The binder covers a mixed surface on a putative ACR protein (COG1430) from Bulleidia extructa. A helix and the neighbouring loops of this target display aromatic and aliphatic side chains, with polar and positively charged groups alongside. All structures here are computed, and each change in binding reflects how a predictive model rates the interface, with nothing measured.

Target sequence: MNQKVLILSDRTEIPVRVADTFWLRLKGLMFDKSLEGGLFFPNVSRVHTNFMRFTIDVVYLDQTMKVLDWETLPAWRIGKKVKQAKHVLELNQGVAQSFKKGEQIKEKEHEY

Starting minibinder, 89 residues: DELEERFNIIDMMLLMFKAFSDDKEEQKNFENKLLEILKRKIEAGEKGKEEEFSDDKLEEAYDYLLDIQEEHSDKYEEAKEKLKKKYYQ

Modelled complex:
Amino acid sequence: MNQKVLILSDRTEIPVRVADTFWLRLKGLMFDKSLEGGLFFPNVSRVHTNFMRFTIDVVYLDQTMKVLDWETLPAWRIGKKVKQAKHVLELNQGVAQSFKKGEQIKEKEHEY
Amino acid sequence: DELEERFNIIDMMLLMFKAFSDDKEEQKNFENKLLEILKRKIEAGEKGKEEEFSDDKLEEAYDYLLDIQEEHSDKYEEAKEKLKKKYYQ
């Protein structure tokens, strides 16, 4: 699975795995017991938490990686529809508080 | 992963749909959407473009699955228990 580092405007770095296949987009974190870092879904605008074992934060991004909105989503729920969402980022509960609406997120490749 | 190898994305999407919809016509319509996705994936693989495959039909089917799940929200707890029994046992 590809890995990247997302960089917030305050220079906070969040390591993420990239879910860029059919299976990874549907499976997400299903059946997993925990999440290390974040899980980034390119070209996905909505999420579900069916089969999950824990609560997550979800960040919705537009095509240019600008933060549109976020929510905390318990297991066995459907994520909200967010206008113009083109990418989604799943994080451990409490992490989305570091993201600000309108913030431009930057990316770099994970070196290690 | 043994669990991931047991589940085909198409089978999983259909299973989730059937947990929330008892309507046979809705189920048939969703199966047809999934068949179209499978056909397009096979065709892309035959042309050597599988890694570059972007499937707007997959996103469309995924959105429909979530809409149906939301529409049948009164069945949510029953569907959850049925699905948990199958995969958490």

At the start, the binder's helix 1 lies against the target's W23, L26, M30, F31 and F51. Helix 3 runs past R46, H48 and I78, and helix 4 and the tail cover W76, F31 and F51. Each mutant is made from, and compared with, the current lead, which is initially this design.

## Mutant 1: Q69F, Y76F

With Q69F and Y76F, the design is expected to be a weaker binder and is set aside. In the current lead, Q69 on helix 3 hydrogen-bonds to the target's N50, and Y76 on helix 4 to the backbone of W76 and R77. Phenylalanine side chains cannot make these bonds, a plausible cause, although the mutant cannot be placed reliably on the target.

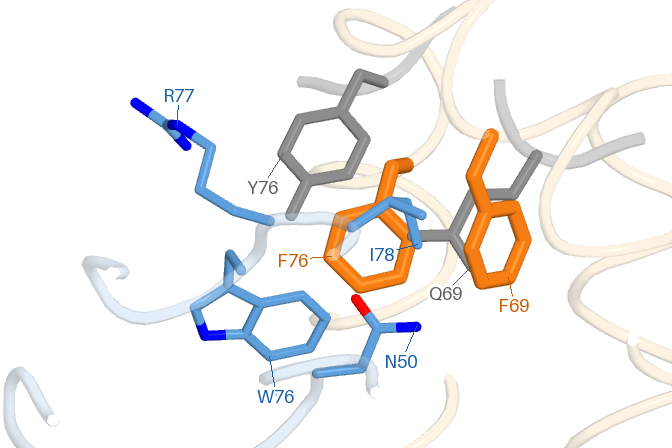
Q69F and Y76F overlaid on the earlier pose near target N50, W76, R77 and I78, with old side chains gray, new ones orange and target residues blue. These views use one predicted model apiece and draw its polar contacts as dashes; the text counts only contacts that most of the models share.

## Mutant 2: I9A, Y87E

I9A with Y87E is expected to bind about equally well, so the current lead stands. On helix 1, alanine still reaches the target's W23 and L26. On helix 4, glutamate only grazes F31 and F51, and the binder's Y88 loses its hold on both. The contacts do not explain why these losses are tolerated.

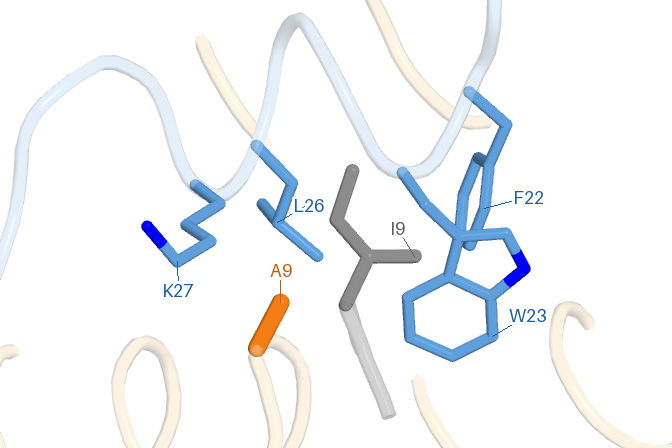
I9A beside target F22, W23, L26 and K27.

## Mutant 3: Y88M

Y88M, in the binder's tail, is expected to give a stronger binder and becomes the current lead. Methionine gives up a hydrogen bond to the backbone of target F51, but keeps the packing against F31 and F51 and extends it to R53 and W76. A flexible chain probably fits among these groups better than a rigid ring.

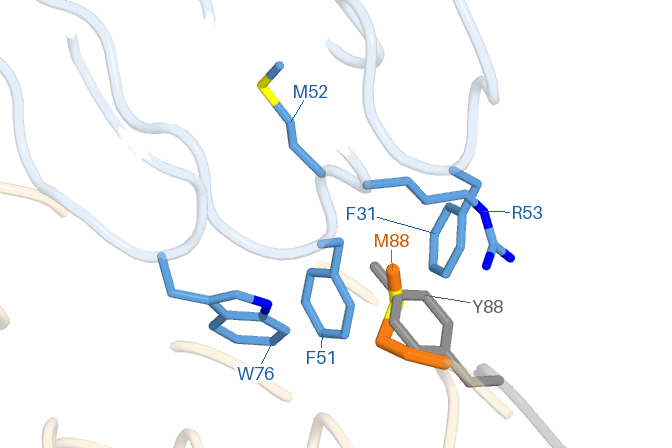
Y88M among target F31, F51, R53 and W76.

## Mutant 4: M16F

A weaker binder is expected from M16F, which is dropped. This helix 1 methionine rests on the target's H48, N50 and F51, whereas phenylalanine misses H48. Other binder residues lose contact with F22, W23 and L26, suggesting that the bulkier ring disturbs the fit farther along the interface.

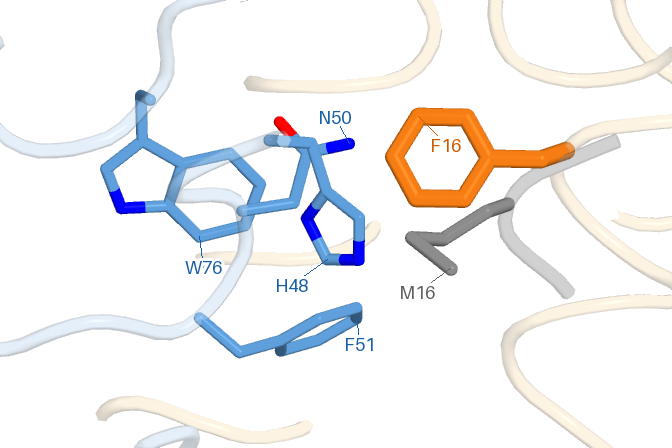
M16F near target H48, N50 and F51.

## Mutant 5: R6K, F53Y

R6K and F53Y leave expected binding essentially unchanged and are not kept. Lysine on helix 1 lies against the target's W23 as arginine did. In the binder's loop, Y53 largely loses the contact that F53 made with target F22, which hints that this contact contributes little.

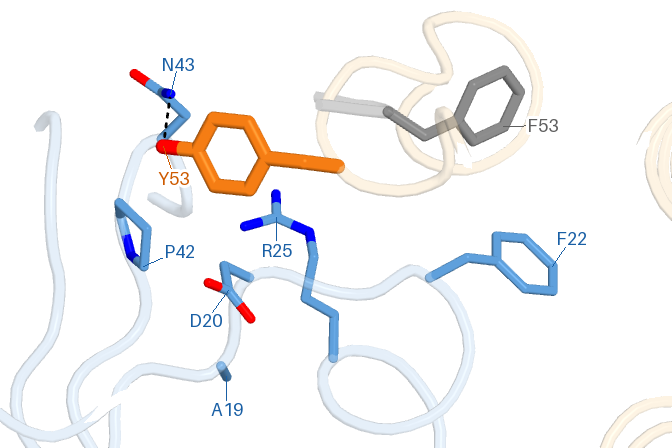
F53Y near target D20, F22, R25, P42 and N43.

## Mutant 6: E59Q, D63N

The helix 3 pair E59Q and D63N is expected to make a comparable binder, and the current lead stays. Position 59 loses its hydrogen bond to the target's S45, and position 63 its marginal contact with R46. Neither negative charge appears essential at this stage.

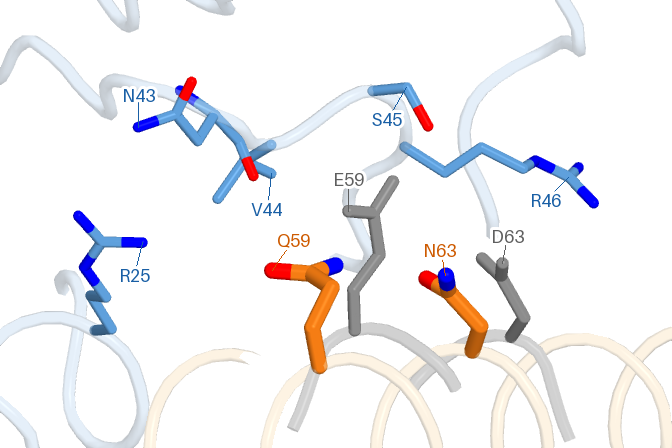
E59Q and D63N near target R25, S45 and R46.

## Mutant 7: M12F, E70R

Combining M12F with E70R is expected to yield a weaker binder, and neither is retained. M12 on helix 1 sits against the target's F31 and F51, while E70 on helix 3 forms a salt bridge with R46. Crowding by the ring or repulsion between arginines could be responsible, but the modelled complex is too uncertain to say.

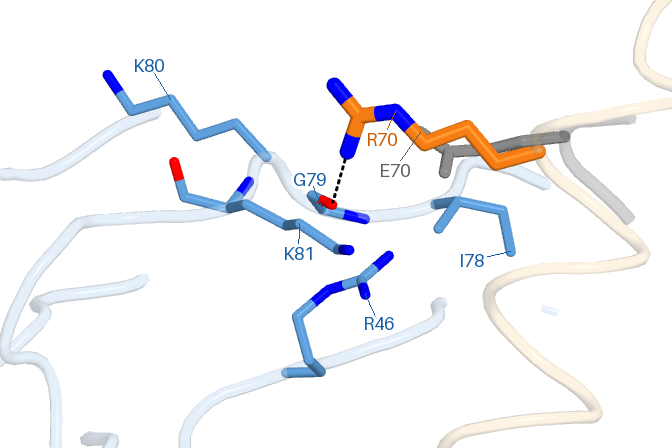
E70R near target R46, I78 and K81.

## Mutant 8: D1S, E70V

The mutant carrying D1S and E70V is expected to be a stronger binder and takes over as the current lead. Position 1 makes no lasting target contact in either form. V70 trades the salt bridge to target R46 for nonpolar contact with I78, while the binder's D63 takes up the pairing with R46. The design may thus gain packing without leaving that charge unsatisfied, though neither mutation is tested alone.

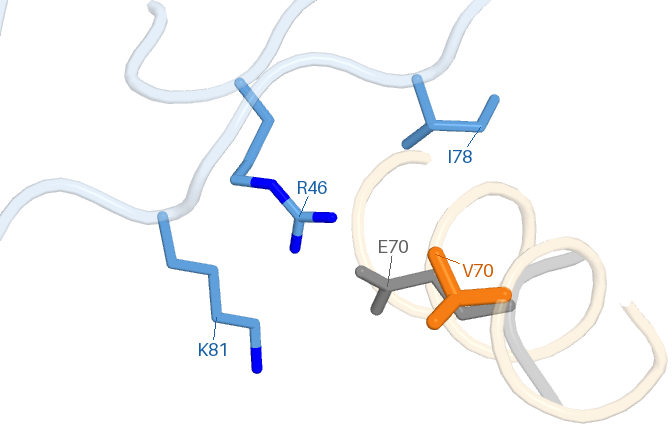
E70V beside target R46, I78 and K81.

## Mutant 9: I37M, K41R

On helix 2, I37M and K41R are expected to produce a weaker binder and are discarded. Both original residues touch the target's F22. Arginine maintains that contact but methionine does not, so poorer coverage of the ring is a possible cause.

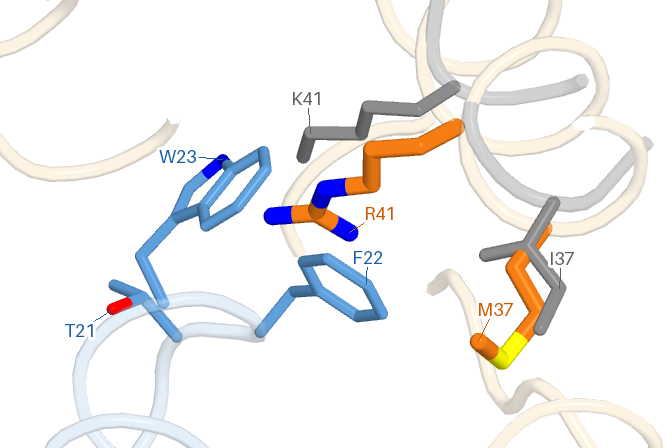
I37M and K41R near target F22 and W23.

## Mutant 10: I9V, Y62W, D67A

Together, I9V, Y62W and D67A are expected to make a weaker binder, leaving the current lead in place. V9 still meets the target's L26, and W62 on helix 3 keeps H48 while exchanging R46 for L26. Alanine removes the salt bridges from D67 to target R46 and K81, and the binder's D63 also parts from R46. Lost charge pairing is one plausible contributor.

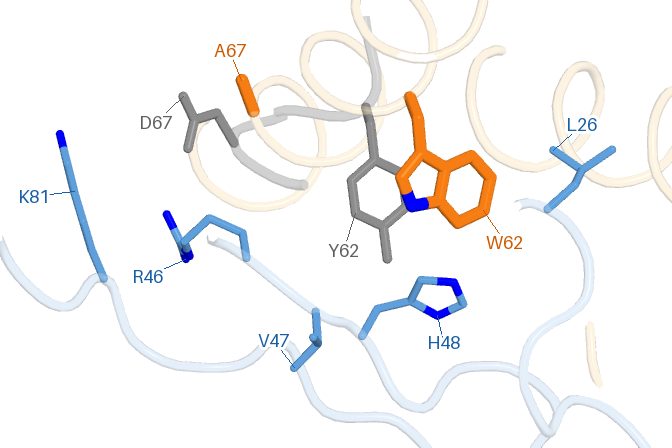
Y62W and D67A near target L26, R46, H48 and K81.

## Mutant 11: F53Y, D67S

F53Y with D67S is expected to be a much weaker binder and is rejected. Y53 leaves the target's F22, S67 bridges neither R46 nor K81, and the binder's D63 again loses R46. Since F53Y is tolerated in mutant 5, suspicion falls on D67S, although that comparison involves an earlier lead.

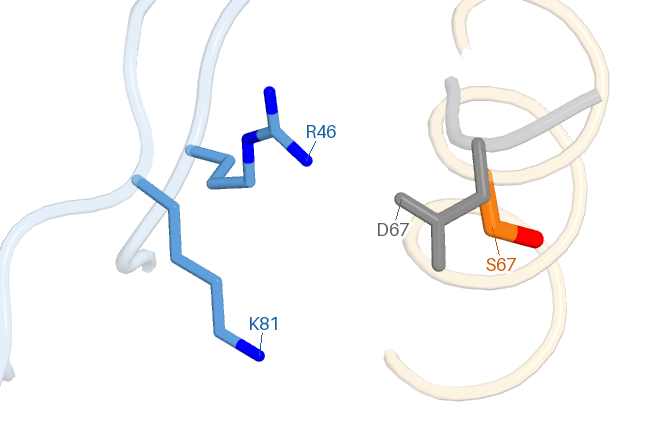
D67S near target R46 and K81.

## Mutant 12: Y87L

Y87L alone is expected to give a much weaker binder, so tyrosine stays. Its ring lies against the target's F31 and F51, and with leucine no dependable binding arrangement emerges. Aromatic packing may matter here, but it cannot be a universal requirement, since glutamate is tolerated in mutant 2, on the starting design.

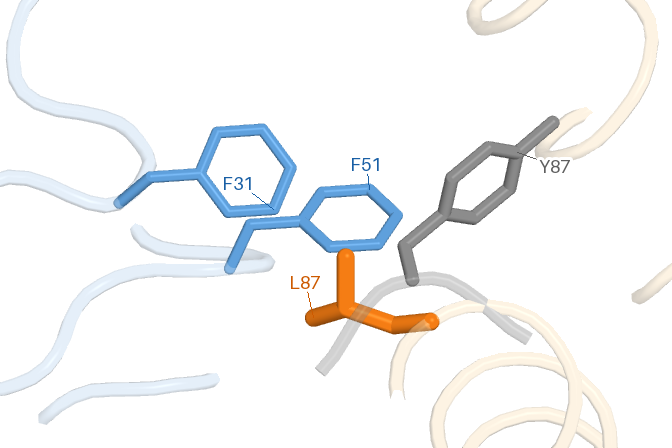
Y87L overlaid on the earlier pose beside target F31 and F51.

## Mutant 13: L66F, Y87V

L66F and Y87V are expected to result in a weaker binder and are not carried forward. Both positions keep their target partners: R46, V47, H48 and I78 for F66, and F31 and F51 for V87. Nearby on helix 3, however, Y62 loses target H48, D63 loses R46 and D67 loses K81. The larger ring may displace its neighbours, though V87 could share the responsibility.

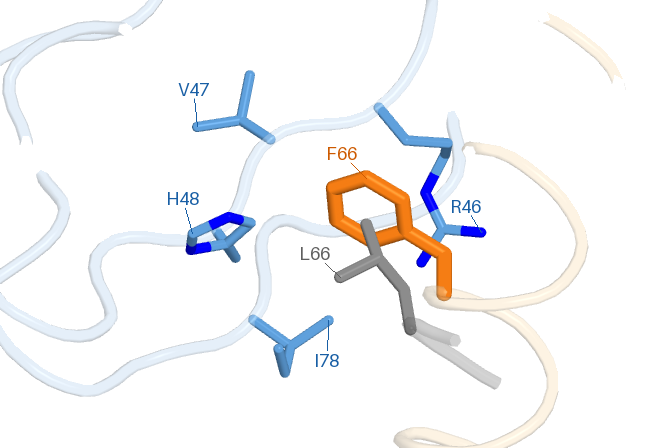
L66F against target R46, V47, H48 and I78.

## Mutant 14: R6M, I9L

With R6M and I9L on helix 1, the design is expected to be a stronger binder and becomes the current lead. M6 lets go of the target's W23, but L9 reaches F22 and W23 as well as L26. The binder's E5 and N8 also settle against W23. Leucine's shape may seat the two helices better, although its effect is not separated from that of R6M.

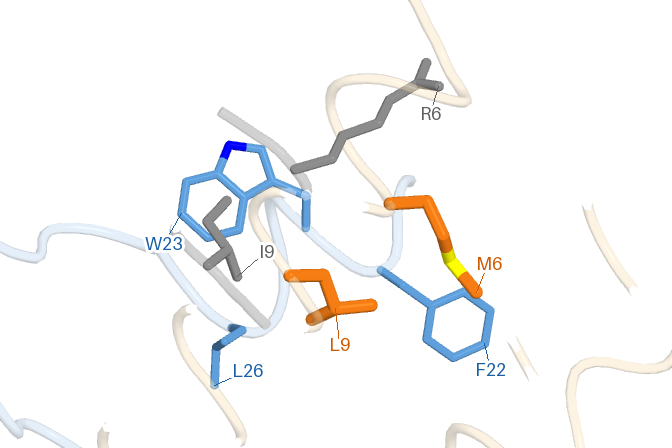
R6M and I9L near target F22, W23 and L26.

## Mutant 15: M12L, L58V, Y62V

M12L, L58V and Y62V are expected to make a stronger binder, and all three enter the current lead. L12 keeps the target's F31 and F51 but releases L26 and M30. On helix 3, position 58 moves from target F22 to R25, and V62 rests on R46, where tyrosine had bonded to the backbone and touched L26. The whole binder shifts, bringing its E2 onto W23 and M6 onto F22 and W23. The more compact side chains may jointly permit this new seating.

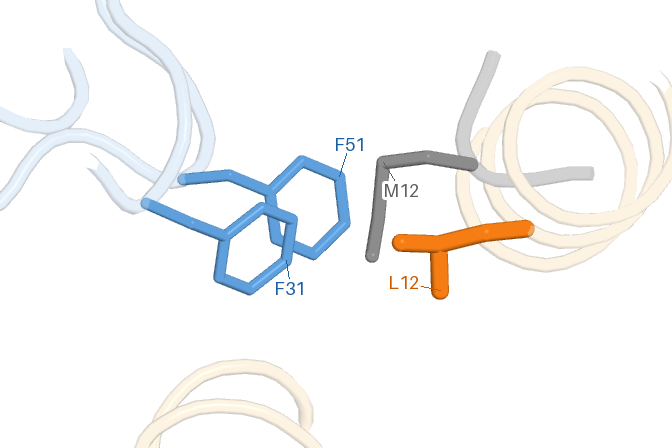
M12L near target F31 and F51, with the old binder overlaid on the new pose.

## Mutant 16: V62L, Y76T

The pair V62L and Y76T is expected to give a much weaker binder and is dropped. Leucine loses valine's contact with target R46 and only skims R25, L26 and H48. Threonine, probably too short despite its hydroxyl, loses tyrosine's hydrogen bond and packing with target N50. Either loss could contribute.

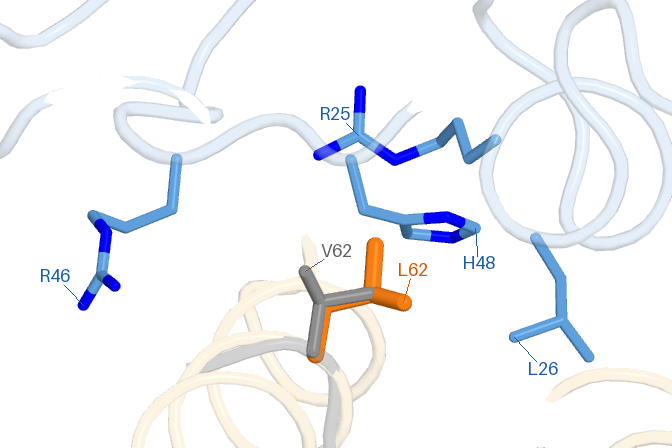
V62L near target R25, L26, R46 and H48.

## Mutant 17: M16V, Q27V, E50L

From M16V, Q27V and E50L, a much weaker binder is expected, and none is kept. V16 touches the target's F51 but no longer N50. Binder positions 27, on helix 2, and 50, in a loop, have no consistent target partner before or after, so any effect of making them nonpolar is presumably indirect.

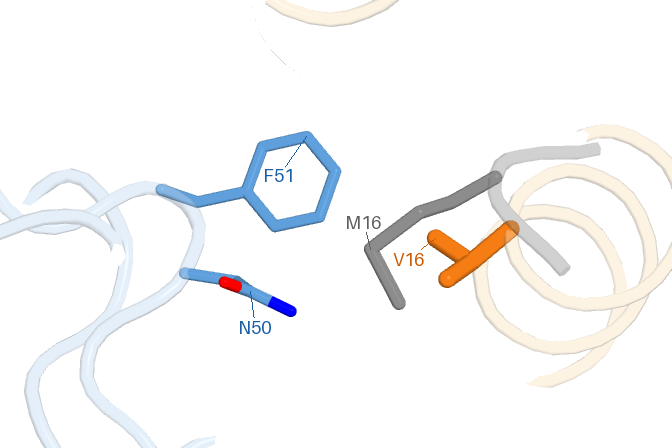
M16V beside target N50 and F51.

## Mutant 18: M16V, Q27V, L66F

The combination of M16V, Q27V and L66F is expected to be a much weaker binder, and the current lead holds. V16 again misses the target's N50, while F66 adds V47 to leucine's partners. As in mutant 17, the binder's L9, I10 and R40 lose M30, L26 and F22, respectively. This pattern points to the shared mutations, more plausibly M16V because it lies at the interface.

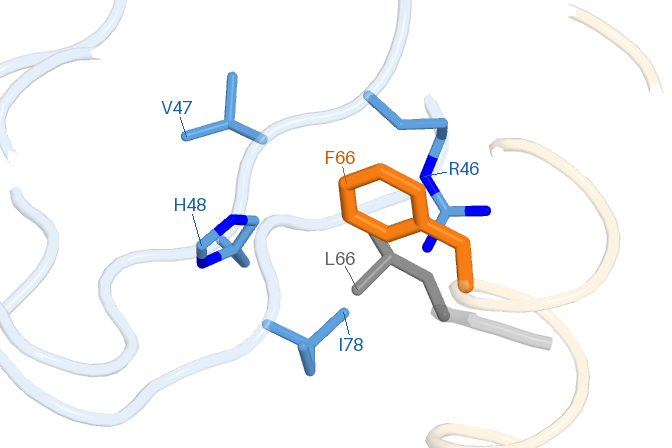
L66F among target R46, V47, H48 and I78.

## Mutant 19: D63Y, D67E

D63Y and D67E are expected to yield a much weaker binder and are set aside. Both aspartates form salt bridges with the target's R46, and neither replacement holds a target contact. Glutamate preserves the charge, so placement may matter too, unless the nearby tyrosine is what disrupts the pairing.

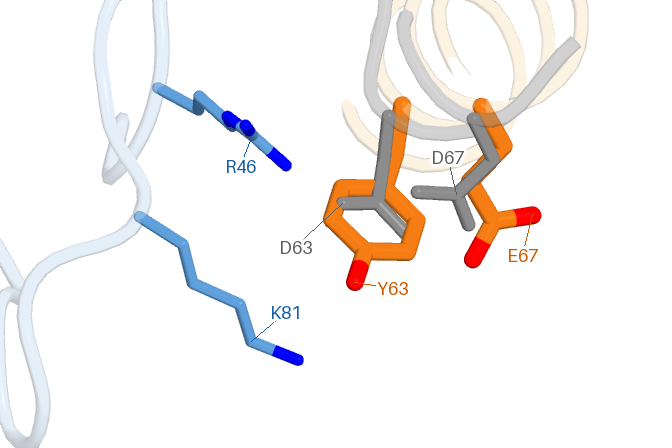
D63Y and D67E near target R46 and K81.

## What the target wants

The best design is mutant 15, which carries D1S, R6M, I9L, M12L, L58V, Y62V, E70V and Y88M and is expected to be a much stronger binder than the starting design.

Final sequence: SELEEMFNLIDLMLLMFKAFSDDKEEQKNFENKLLEILKRKIEAGEKGKEEEFSDDKVEEAVDYLLDIQVEHSDKYEEAKEKLKKKYMQ

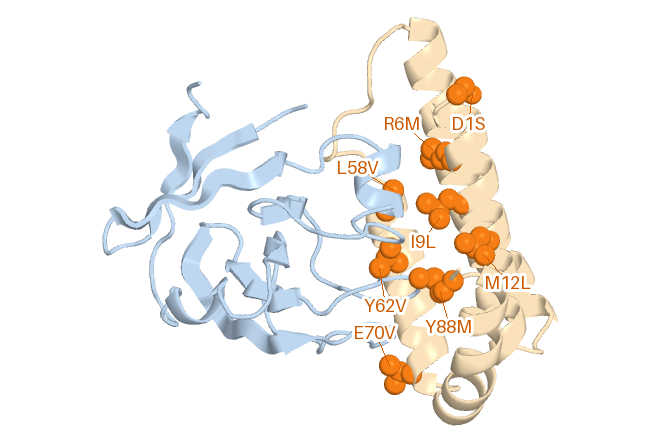
The final complex, with the target pale blue, the binder pale orange and side chains that differ from the start as orange spheres.

The predictions favor aliphatic side chains against the target's aromatic surface: leucine at binder position 9 for W23 and L26, leucine at 12 for F31 and F51, and methionines at 16 and 88 around F51. Of the adopted mutations, only Y88M is tested alone. Along helix 3, they favor valines at 58, 62 and 70 and leucine at 66, with aspartates at 63 and 67 to pair with the target's R46. They also favor keeping the binder's Q69 and Y76 as hydrogen-bond partners for target N50, and Y87 against F51.

The clearest changes to avoid are M16F and Y87L, each predicted to weaken binding by itself. Combined mutations also argue against phenylalanine at 12 or 66, valine at 16, arginine at 70, and disturbing the binder's polar partners for R46 and N50.